# Antibody substitutions against a bacterial lactoylglutathione lyase family enzyme

The target is a catechol 2,3-dioxygenase-like lactoylglutathione lyase family enzyme: MKLARVILFTGQIEAMSKFYGDVLGLKKIVTNETGWQEFAAGGARIALHSGPSSPGRKGPKIVFHAKDVAALRETLVARGASFGKVRQGEMFCLCDGKDPDGNPIQLSDR

Starting antibody Fv (each chain numbered sequentially; H: marks heavy, L: light, and target residues have no prefix): VH: EVQLVQSGAEVKKPGSSVKVSCKASGYTFWGDVMHWVRQAPGQGLEWIGEIDVESGPTWYNQKFKDRATLTVDKSTSTAYMELSSLRSEDTAVYYCARESWGSPPEEDSNIWGQGTLVTVSS VL: DIQMTQSPSSVSASVGDRVTITCKASQGISKYLAWYQQKPGKSPKLLIYAAHYLQSGVPSRFSDSGSGTDFTLTISSLQPEDFATYFCQQDYRTPDTFGGGTKVEIK

Folding the sequences together gives this model.
């Protein structure tokens, strides 16, 4: 089996769509469905569904691979993303952030 | 309004441990990261480490990684810093500080506790 | 680790004076620098983050400049409440590191 998509329920689908499309730069997958938007994320998709969200709740963390975490963080923060500083481990680095709903996201080189 | 209230001053002997608490009050959401920083008398600031308050990962200054332990108890909105094998050089004021990513809507994006004096003497 | 070198270590100044404090990073940190004010017996207070984001309630006489490795905090007209110690912090990569501080004293 393979992961087809992750669905995020959101009360602000327009702001969330702008974040995943324009800020993160994920390719928007055009649909003619109100209250639904998909984005390409490698071999899977991130989908937004209109509905209630639970901001501030601990949820799964979506991790995007980056060859150069510091450079990508700088680019995305300049576009309006909320990412913390680069955290250096022994064999990898990462930075943590959140989307407009407060869902946890991460950039990582591992 | 978010405030960070730390535990009271402590006097410790060399070789012992200290556990400083930092309670977040006001809002239940207390940022994305809790930092711990110390300041020896008449000296500058030294970062001990940080903890992701929602998921729990910790990142330490290499100087402290074998002696410092950062934890969070979300049920009481309290962060803890424990420092073991105390030496006289560990005499300092210890601060907690919260960090939130993104634009701060109010004055809560980087808030510091009042500090806890830890004195290590024989 | 990124070393932060701050100068001067102290300055004597009068009310109304312009005060300039510098901070130099040992490697490029882009704009990820913070400036703090600390009064005796008090915890640090964030003044400016990322070389342009003045914190709420901080007077406009505080400004900063710089990018990369060289950064400056300026107090355009010193007020009585500005006598304090100021320090920089890089927020680019762990471990967090701080400048040694600049004590602004009354002349």

All structures and binding effects here are model predictions, not experimental findings.

## Step 1: H:Glu54 to Asp, L:Arg93 to Gly, L:Thr94 to Ser

What happens when one side chain in CDR-H2 and two in CDR-L3 shrink?

Result: Predicted affinity is much lower, and the starting design remains the current lead.

L:Arg93 originally rests on Val86 and hydrogen-bonds to Gln88, L:Thr94 lies against Lys85 and Arg87, and H:Glu54 only grazes Lys58. The variant cannot be placed reliably. Lost CDR-L3 packing is a plausible cause, but no substitution is isolated.

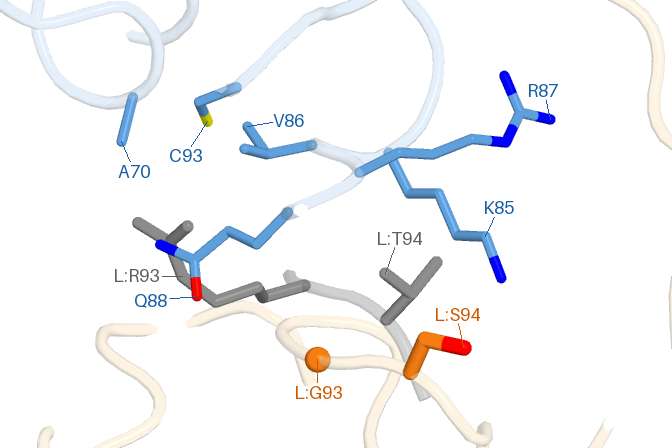
L:Thr94 to Ser and L:Arg93 to Gly near Lys85 through Gln88, with old side chains gray, new ones orange and target residues blue. Dashes in these pictures mark polar contacts in a single prediction; some don't hold up in repeat predictions, and the text doesn't count them.

## Step 2: H:Phe29 to Tyr, L:Tyr32 to Trp, L:Asp96 to Glu

How do larger relatives fare in CDR-H1, CDR-L1 and CDR-L3?

Result: The combination is predicted to boost binding and becomes the current lead.

L:Trp32 keeps the tyrosine's contact with Arg73, while its larger ring reaches Val77 and hydrogen-bonds to Glu74. L:Glu96 preserves the salt bridge to Lys85, H:Tyr29 begins to brush Lys98, and H:Trp101 gains contact with Arg87. Wider coverage of the target's helix may help, though the credit belongs to the set.

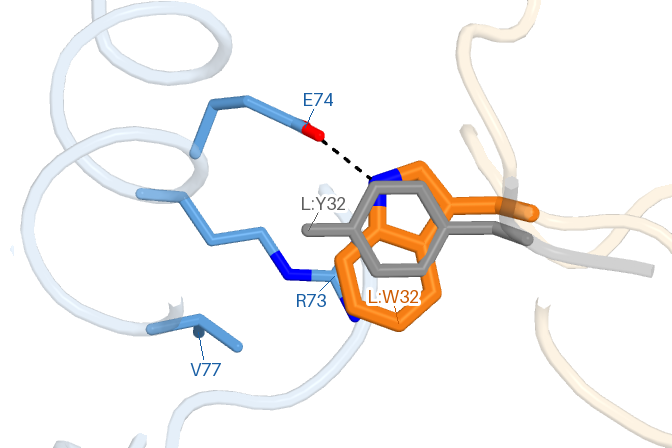
L:Tyr32 to Trp beside Arg73, Glu74 and Val77.

## Step 3: H:Pro104 to Thr

Does CDR-H3 prefer a rigid proline or a polar threonine here?

Result: With threonine, predicted affinity is lower, so proline stays.

Proline makes no lasting target contact, and threonine merely skims Gly80 and Ser82. H:Asp108 gains a hydrogen bond to Ser82, but H:Trp101 loses its packing against Arg87. The loop may rearrange unfavorably in this sequence context.

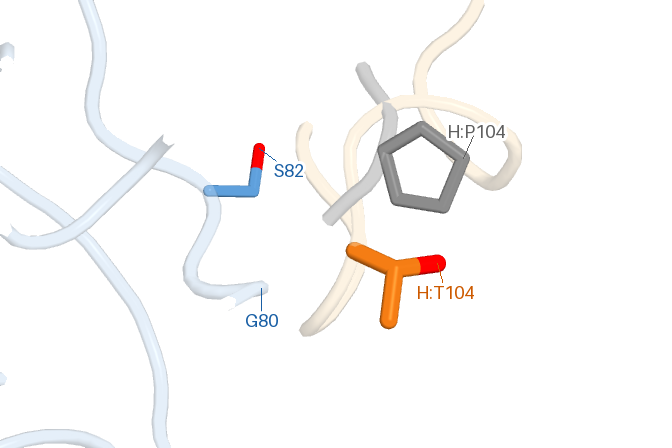
H:Pro104 to Thr near Gly80 and Ser82, with the earlier binder overlaid on the new pose.

## Step 4: H:Glu50 to Gln, H:Glu54 to Ser, H:Ser103 to Thr

What follows from neutralizing two CDR-H2 acids and adding a methyl group in CDR-H3?

Result: These substitutions are predicted to diminish binding greatly and are dropped.

In the current lead, H:Glu50 forms salt bridges with Lys85 and Arg87, whereas the other two residues hardly meet the target. Glutamine lacks the charge for those bridges, making it the likeliest culprit, but there is no dependable model of the new complex.

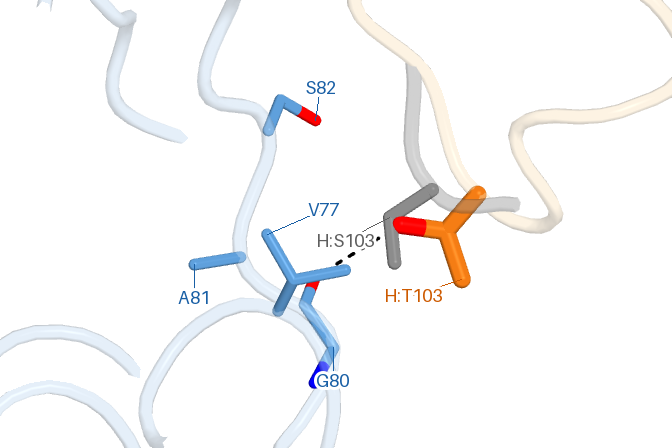
H:Ser103 to Thr near Val77, Gly80, Ala81 and Ser82.

## Step 5: H:Val33 to Glu, L:Arg93 to Ile, L:Glu96 to Tyr

What if CDR-H1 gains an acid while CDR-L3 trades two charged residues for uncharged ones?

Result: Predicted affinity is far lower, and the current lead stands.

H:Val33 only brushes Arg87. The light-chain substitutions remove the groups that hydrogen-bond to Gln88 and pair with the charge of Lys85. Those losses could explain the outcome, although the variant's position on the target is uncertain.

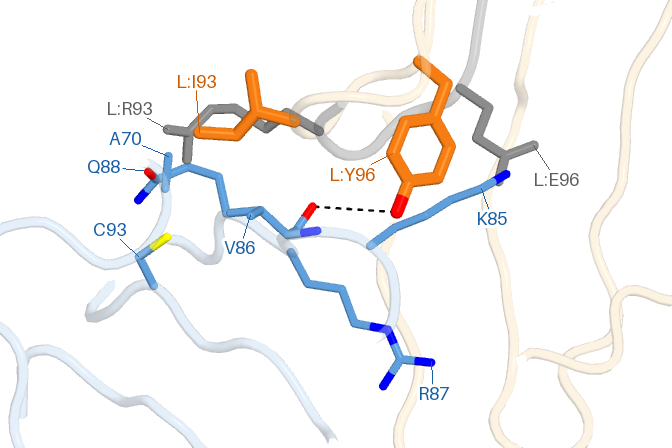
L:Arg93 to Ile and L:Glu96 to Tyr near Lys85 through Gln88.

## Step 6: H:Trp101 to Phe

How does a smaller aromatic ring suit this CDR-H3 position?

Result: Predicted affinity is higher, and H:Phe101 joins the current lead.

Tryptophan lies against Gly84, Arg87 and Asp96 of the target. Phenylalanine keeps Asp96 and exchanges the others for Lys98. The compact ring may fit this strand better, where the long lysine side chain offers nonpolar surface.

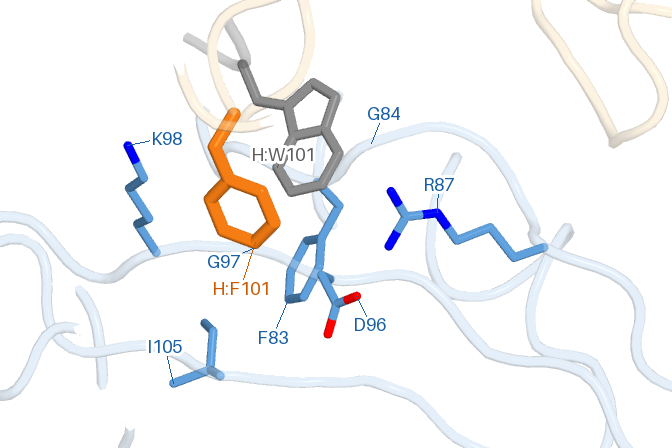
H:Trp101 to Phe among Gly84, Arg87, Asp96, Gly97 and Lys98.

## Step 7: H:Phe101 to Asn

And if the same position becomes smaller still, and polar?

Result: Asparagine is predicted to diminish binding sharply, so phenylalanine stays.

Packing against Asp96 and Lys98 disappears, and asparagine finds no stable partner. H:Asp52 also loses its salt bridge to Arg87, while H:Glu54 gains one to Arg57. Both aromatics outperform asparagine, suggesting that the site needs a ring's bulk and hydrophobic surface.

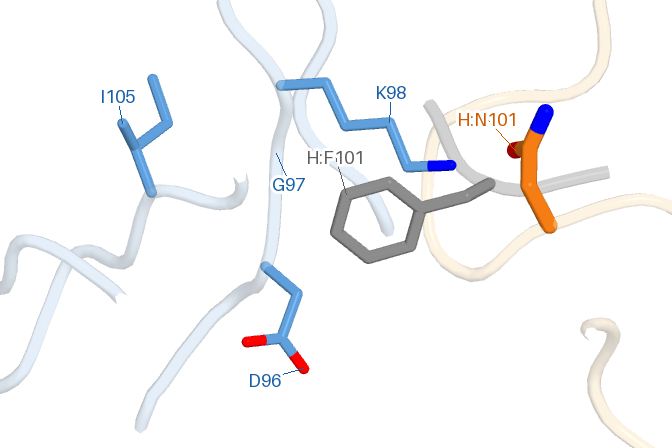
H:Phe101 to Asn near Asp96, Gly97 and Lys98.

## Step 8: L:Thr94 to Trp

What does a large aromatic do at this CDR-L3 position?

Result: Predicted affinity is much lower, and threonine is retained.

Threonine nestles against Lys85 and Arg87, pairs its backbone with Val86, and hydrogen-bonds to the Gln88 backbone. Tryptophan may be too bulky for so close an approach, though no reliable complex is available to check.

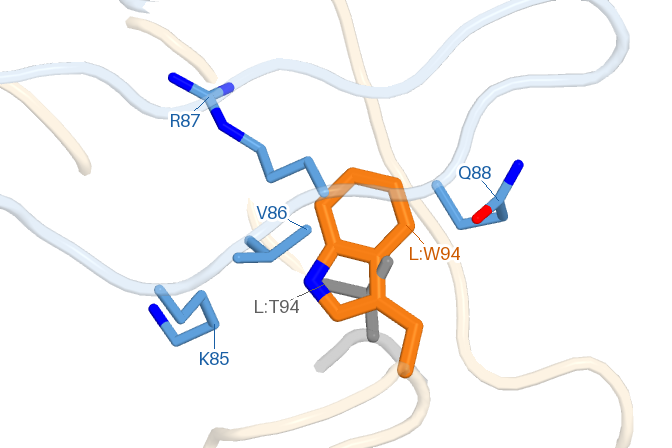
L:Thr94 to Trp beside Lys85, Val86, Arg87 and Gln88.

## Step 9: L:Thr94 to Glu

With Lys85 and Arg87 nearby, how does an acid fare in the same place?

Result: Glutamate is predicted to diminish binding greatly and is not kept.

The modelled placement is too uncertain to show new contacts. Threonine's compact shape and its hydrogen bond to the Gln88 backbone probably matter more here than complementary charge.

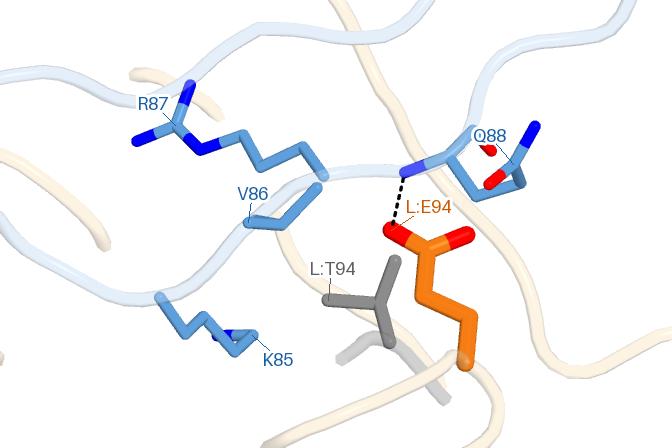
L:Thr94 to Glu beside Lys85, Val86, Arg87 and Gln88.

## Step 10: H:Glu50 to Asp

What happens when this CDR-H2 acid is shortened by one carbon?

Result: Predicted affinity is far lower, so H:Glu50 remains.

Aspartate still bridges to Lys85 and Arg87, so its own contacts do not explain the drop. Elsewhere, H:Asp52 loses its bridge to Arg87 and H:Trp59 leaves Phe92, while H:Ser55 gains packing against Lys58 and L:Arg93 against Gln88. The shorter acid may reach its partners only by shifting the surrounding interface.

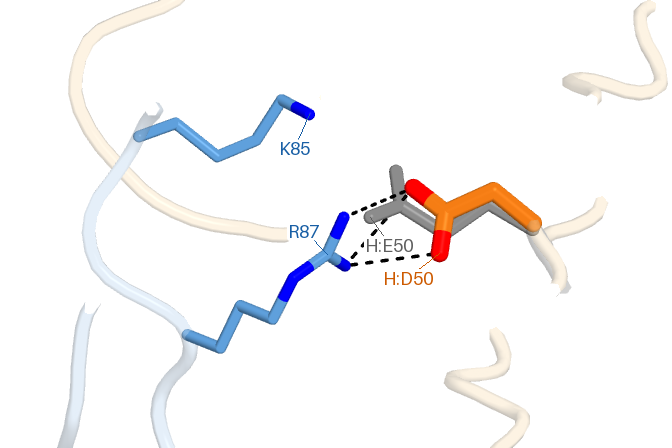
H:Glu50 to Asp with Lys85 and Arg87.

## Step 11: H:Gly102 to Gln, L:Lys31 to Val, L:Tyr92 to Trp

How does added bulk in CDR-H3 and CDR-L3 combine with one less charge in CDR-L1?

Result: The trio is predicted to diminish binding severely and is set aside.

Beforehand, H:Gly102 skims Ser82 through Gly84, L:Lys31 grazes Val77, and L:Tyr92 shares a backbone hydrogen bond with Val86. Larger side chains might crowd these approaches, but without a trustworthy structure the cause is unresolved.

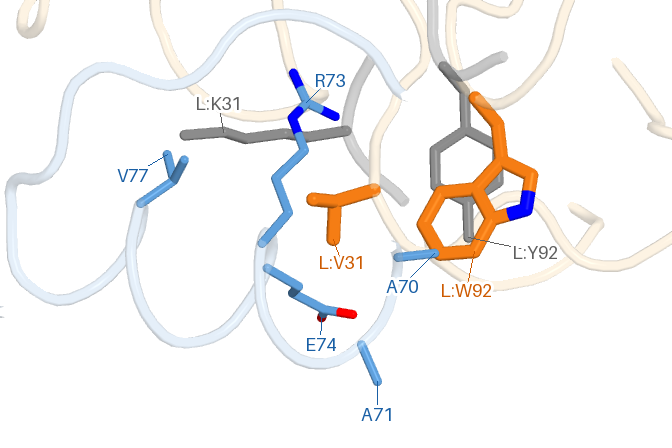
L:Tyr92 to Trp and L:Lys31 to Val near Ala70, Arg73, Glu74 and Val77.

## Step 12: L:Trp32 to Phe

How does a plain phenyl ring in CDR-L1 compare with tryptophan's indole?

Result: Phenylalanine gives higher predicted affinity and enters the current lead.

It covers Arg73, Glu74 and Val77 as tryptophan does, without the hydrogen bond to Glu74. L:Ser30 now rests on Glu74, the L:Asp91 backbone hydrogen-bonds to Arg73, and H:Ser103 bonds to the Gly80 backbone, although H:Trp59 loses Gln88 and Phe92. The smaller ring may let its neighbors settle against the helix.

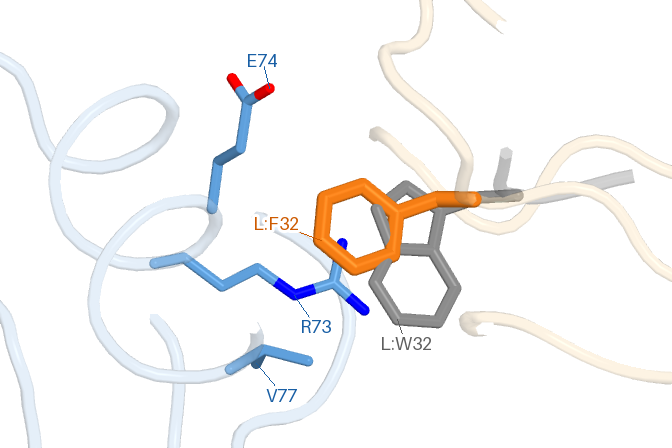
L:Trp32 to Phe beside Arg73, Glu74 and Val77.

## Step 13: L:Asp91 to Tyr

What comes of exchanging this CDR-L3 acid for an aromatic?

Result: Predicted affinity is much lower, and aspartate stays.

Aspartate holds Arg73 through a salt bridge and a backbone hydrogen bond, and also leans on Lys85. Tyrosine keeps only a faint touch on Lys85. The links from H:Asp52 to Arg87 and H:Ser103 to Gly80 vanish too, suggesting that the ring disturbs the wider fit.

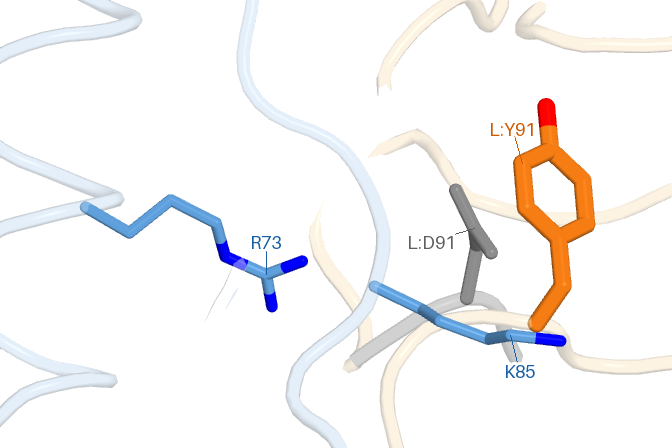
L:Asp91 to Tyr with Arg73 and Lys85.

## Step 14: L:Arg93 to Gly, L:Thr94 to Ser, L:Glu96 to Ser

How does CDR-L3 perform with three smaller residues?

Result: Together they are predicted to diminish binding greatly, and none is kept.

L:Gly93 loses the hydrogen bond to Gln88 and only grazes Lys85 and Val86. L:Ser94 retains just the backbone pairing with Val86, and L:Ser96 meets Lys85 without a salt bridge. Backbone pairing seems to need support from the surrounding side chains.

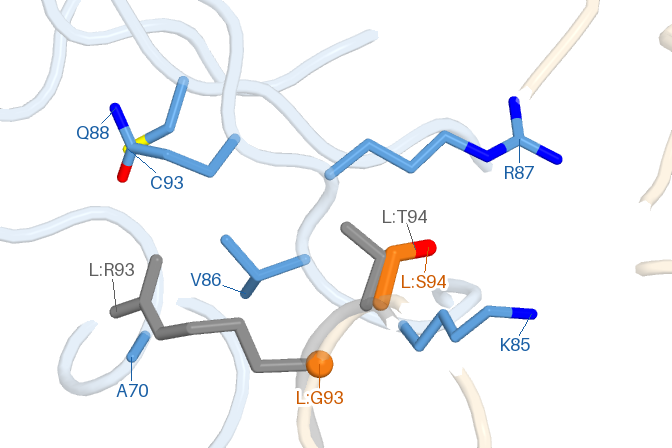
L:Thr94 to Ser and L:Arg93 to Gly near Lys85 through Gln88.

## Step 15: H:Pro104 to Thr, H:Asp108 to Val, L:Glu96 to Asp

What if CDR-H3 takes two branched residues while CDR-L3 returns to its shorter acid?

Result: Predicted affinity is higher, and all three pass into the current lead.

L:Asp96 maintains the bridge to Lys85. H:Thr104 and H:Val108 lightly touch Ser82, where their predecessors have no lasting contact. The H:Phe101 backbone now hydrogen-bonds to Lys98, H:Ser103 pairs backbones with Ser82, and H:Trp59 regains Gln88. In exchange, H:Phe101 leaves Gly84, and the bonds from H:Gly102 to Ser82 and H:Ser103 to Gly80 break.

CDR-H3 appears to reseat itself. Since H:Pro104 to Thr alone lowers predicted affinity in step 3, either its effect depends on context or its companions outweigh it.

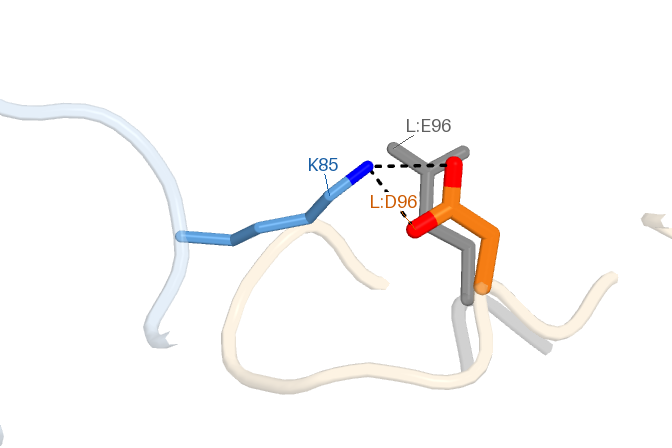
L:Glu96 to Asp beside Lys85.

## Step 16: H:Glu54 to Asp, H:Gly102 to Phe, L:Thr94 to Glu

How do a shorter CDR-H2 acid, a CDR-H3 ring and a new CDR-L3 acid work together?

Result: This set has far lower predicted affinity and is discarded.

H:Asp54 still rests on Arg57, and H:Phe102 gains a backbone hydrogen bond to Ser82. L:Glu94 forms a salt bridge with Arg87 but loses the bond to Gln88. Meanwhile H:Asp52 loses Arg87 and H:Trp59 leaves Gln88. Glutamate may simply displace an existing partner of Arg87, and step 9 makes it the main suspect.

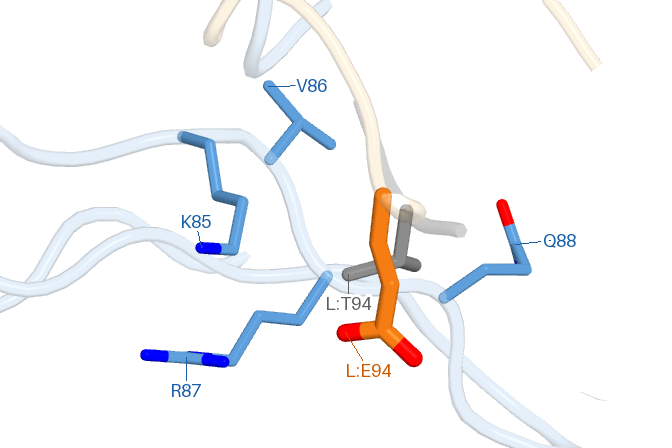
L:Thr94 to Glu with Lys85, Val86, Arg87 and Gln88.

## Step 17: H:Glu54 to Asp

What does the shorter CDR-H2 acid do alone?

Result: Predicted affinity is about the same, and the current lead keeps glutamate.

Aspartate retains the packing against Arg57 and adds a salt bridge to it. A bridge to a loop residue may earn little when water competes for both charges. The drop in step 16 therefore probably comes from the other substitutions.

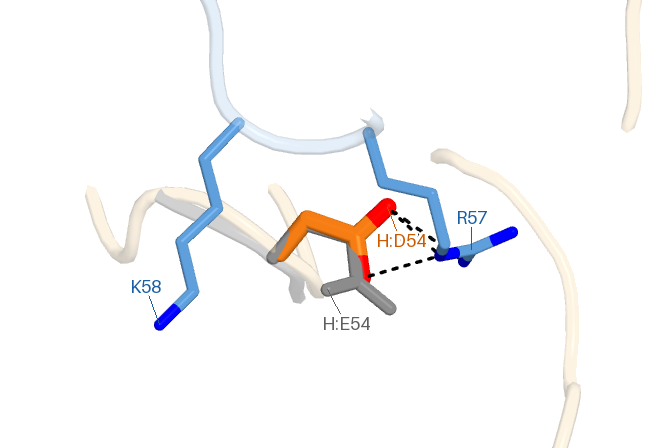
H:Glu54 to Asp near Arg57 and Lys58.

## Step 18: L:Asp91 to Asn

What happens when this CDR-L3 residue keeps its size but loses its charge?

Result: Predicted binding is essentially unchanged, so aspartate remains.

The salt bridge to Arg73 goes, while the backbone hydrogen bond to it survives. Alongside the tyrosine in step 13, this suggests that size and backbone placement count for more than charge here.

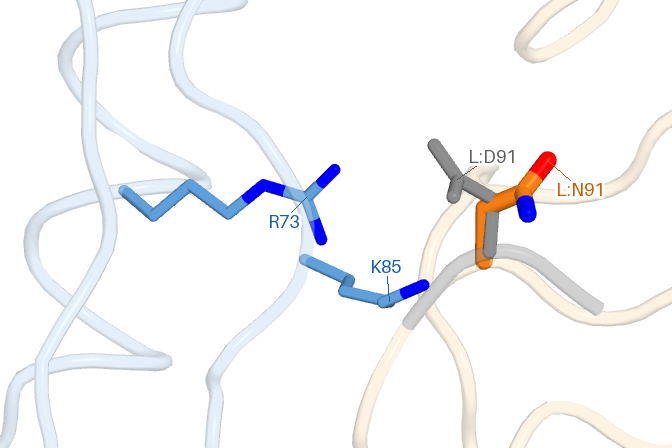
L:Asp91 to Asn with Arg73 and Lys85.

## The final design and what the target wants

The best design is the one from step 15, with much higher predicted affinity than the start. Its net substitutions are H:Phe29 to Tyr, H:Trp101 to Phe, H:Pro104 to Thr, H:Asp108 to Val and L:Tyr32 to Phe.

Final sequence: VH: EVQLVQSGAEVKKPGSSVKVSCKASGYTYWGDVMHWVRQAPGQGLEWIGEIDVESGPTWYNQKFKDRATLTVDKSTSTAYMELSSLRSEDTAVYYCARESFGSTPEEVSNIWGQGTLVTVSS VL: DIQMTQSPSSVSASVGDRVTITCKASQGISKFLAWYQQKPGKSPKLLIYAAHYLQSGVPSRFSDSGSGTDFTLTISSLQPEDFATYFCQQDYRTPDTFGGGTKVEIK

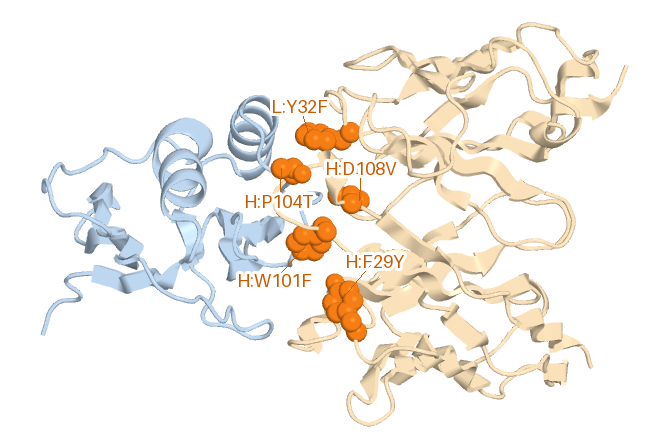
The final complex, with the target pale blue, the binder pale orange and side chains that differ from the start as orange spheres.

The predictions favor well-placed acids around the target's Lys85 and Arg87: glutamate specifically at H:50, either acid at L:96, and H:Asp52. The last sits near the like-charged target Asp96, yet loss of its bridge to Arg87 repeatedly accompanies much lower predicted affinity. Along the same stretch, L:Tyr92 and L:Thr94 pair backbones with Val86, supported by L:Arg93 and H:Trp59.

They also favor compact aromatics, with phenylalanine ahead of tryptophan both at L:32, against the helix bearing Arg73, Glu74 and Val77, and at H:101, against Gly97 and Lys98. L:91 accepts aspartate or asparagine, and H:54 either acid.

The models argue against shortening H:Glu50, putting a small polar residue at H:101, placing a bulky ring at L:91, swapping L:Thr94 for a large or acidic residue, and trimming several CDR-L3 side chains at once.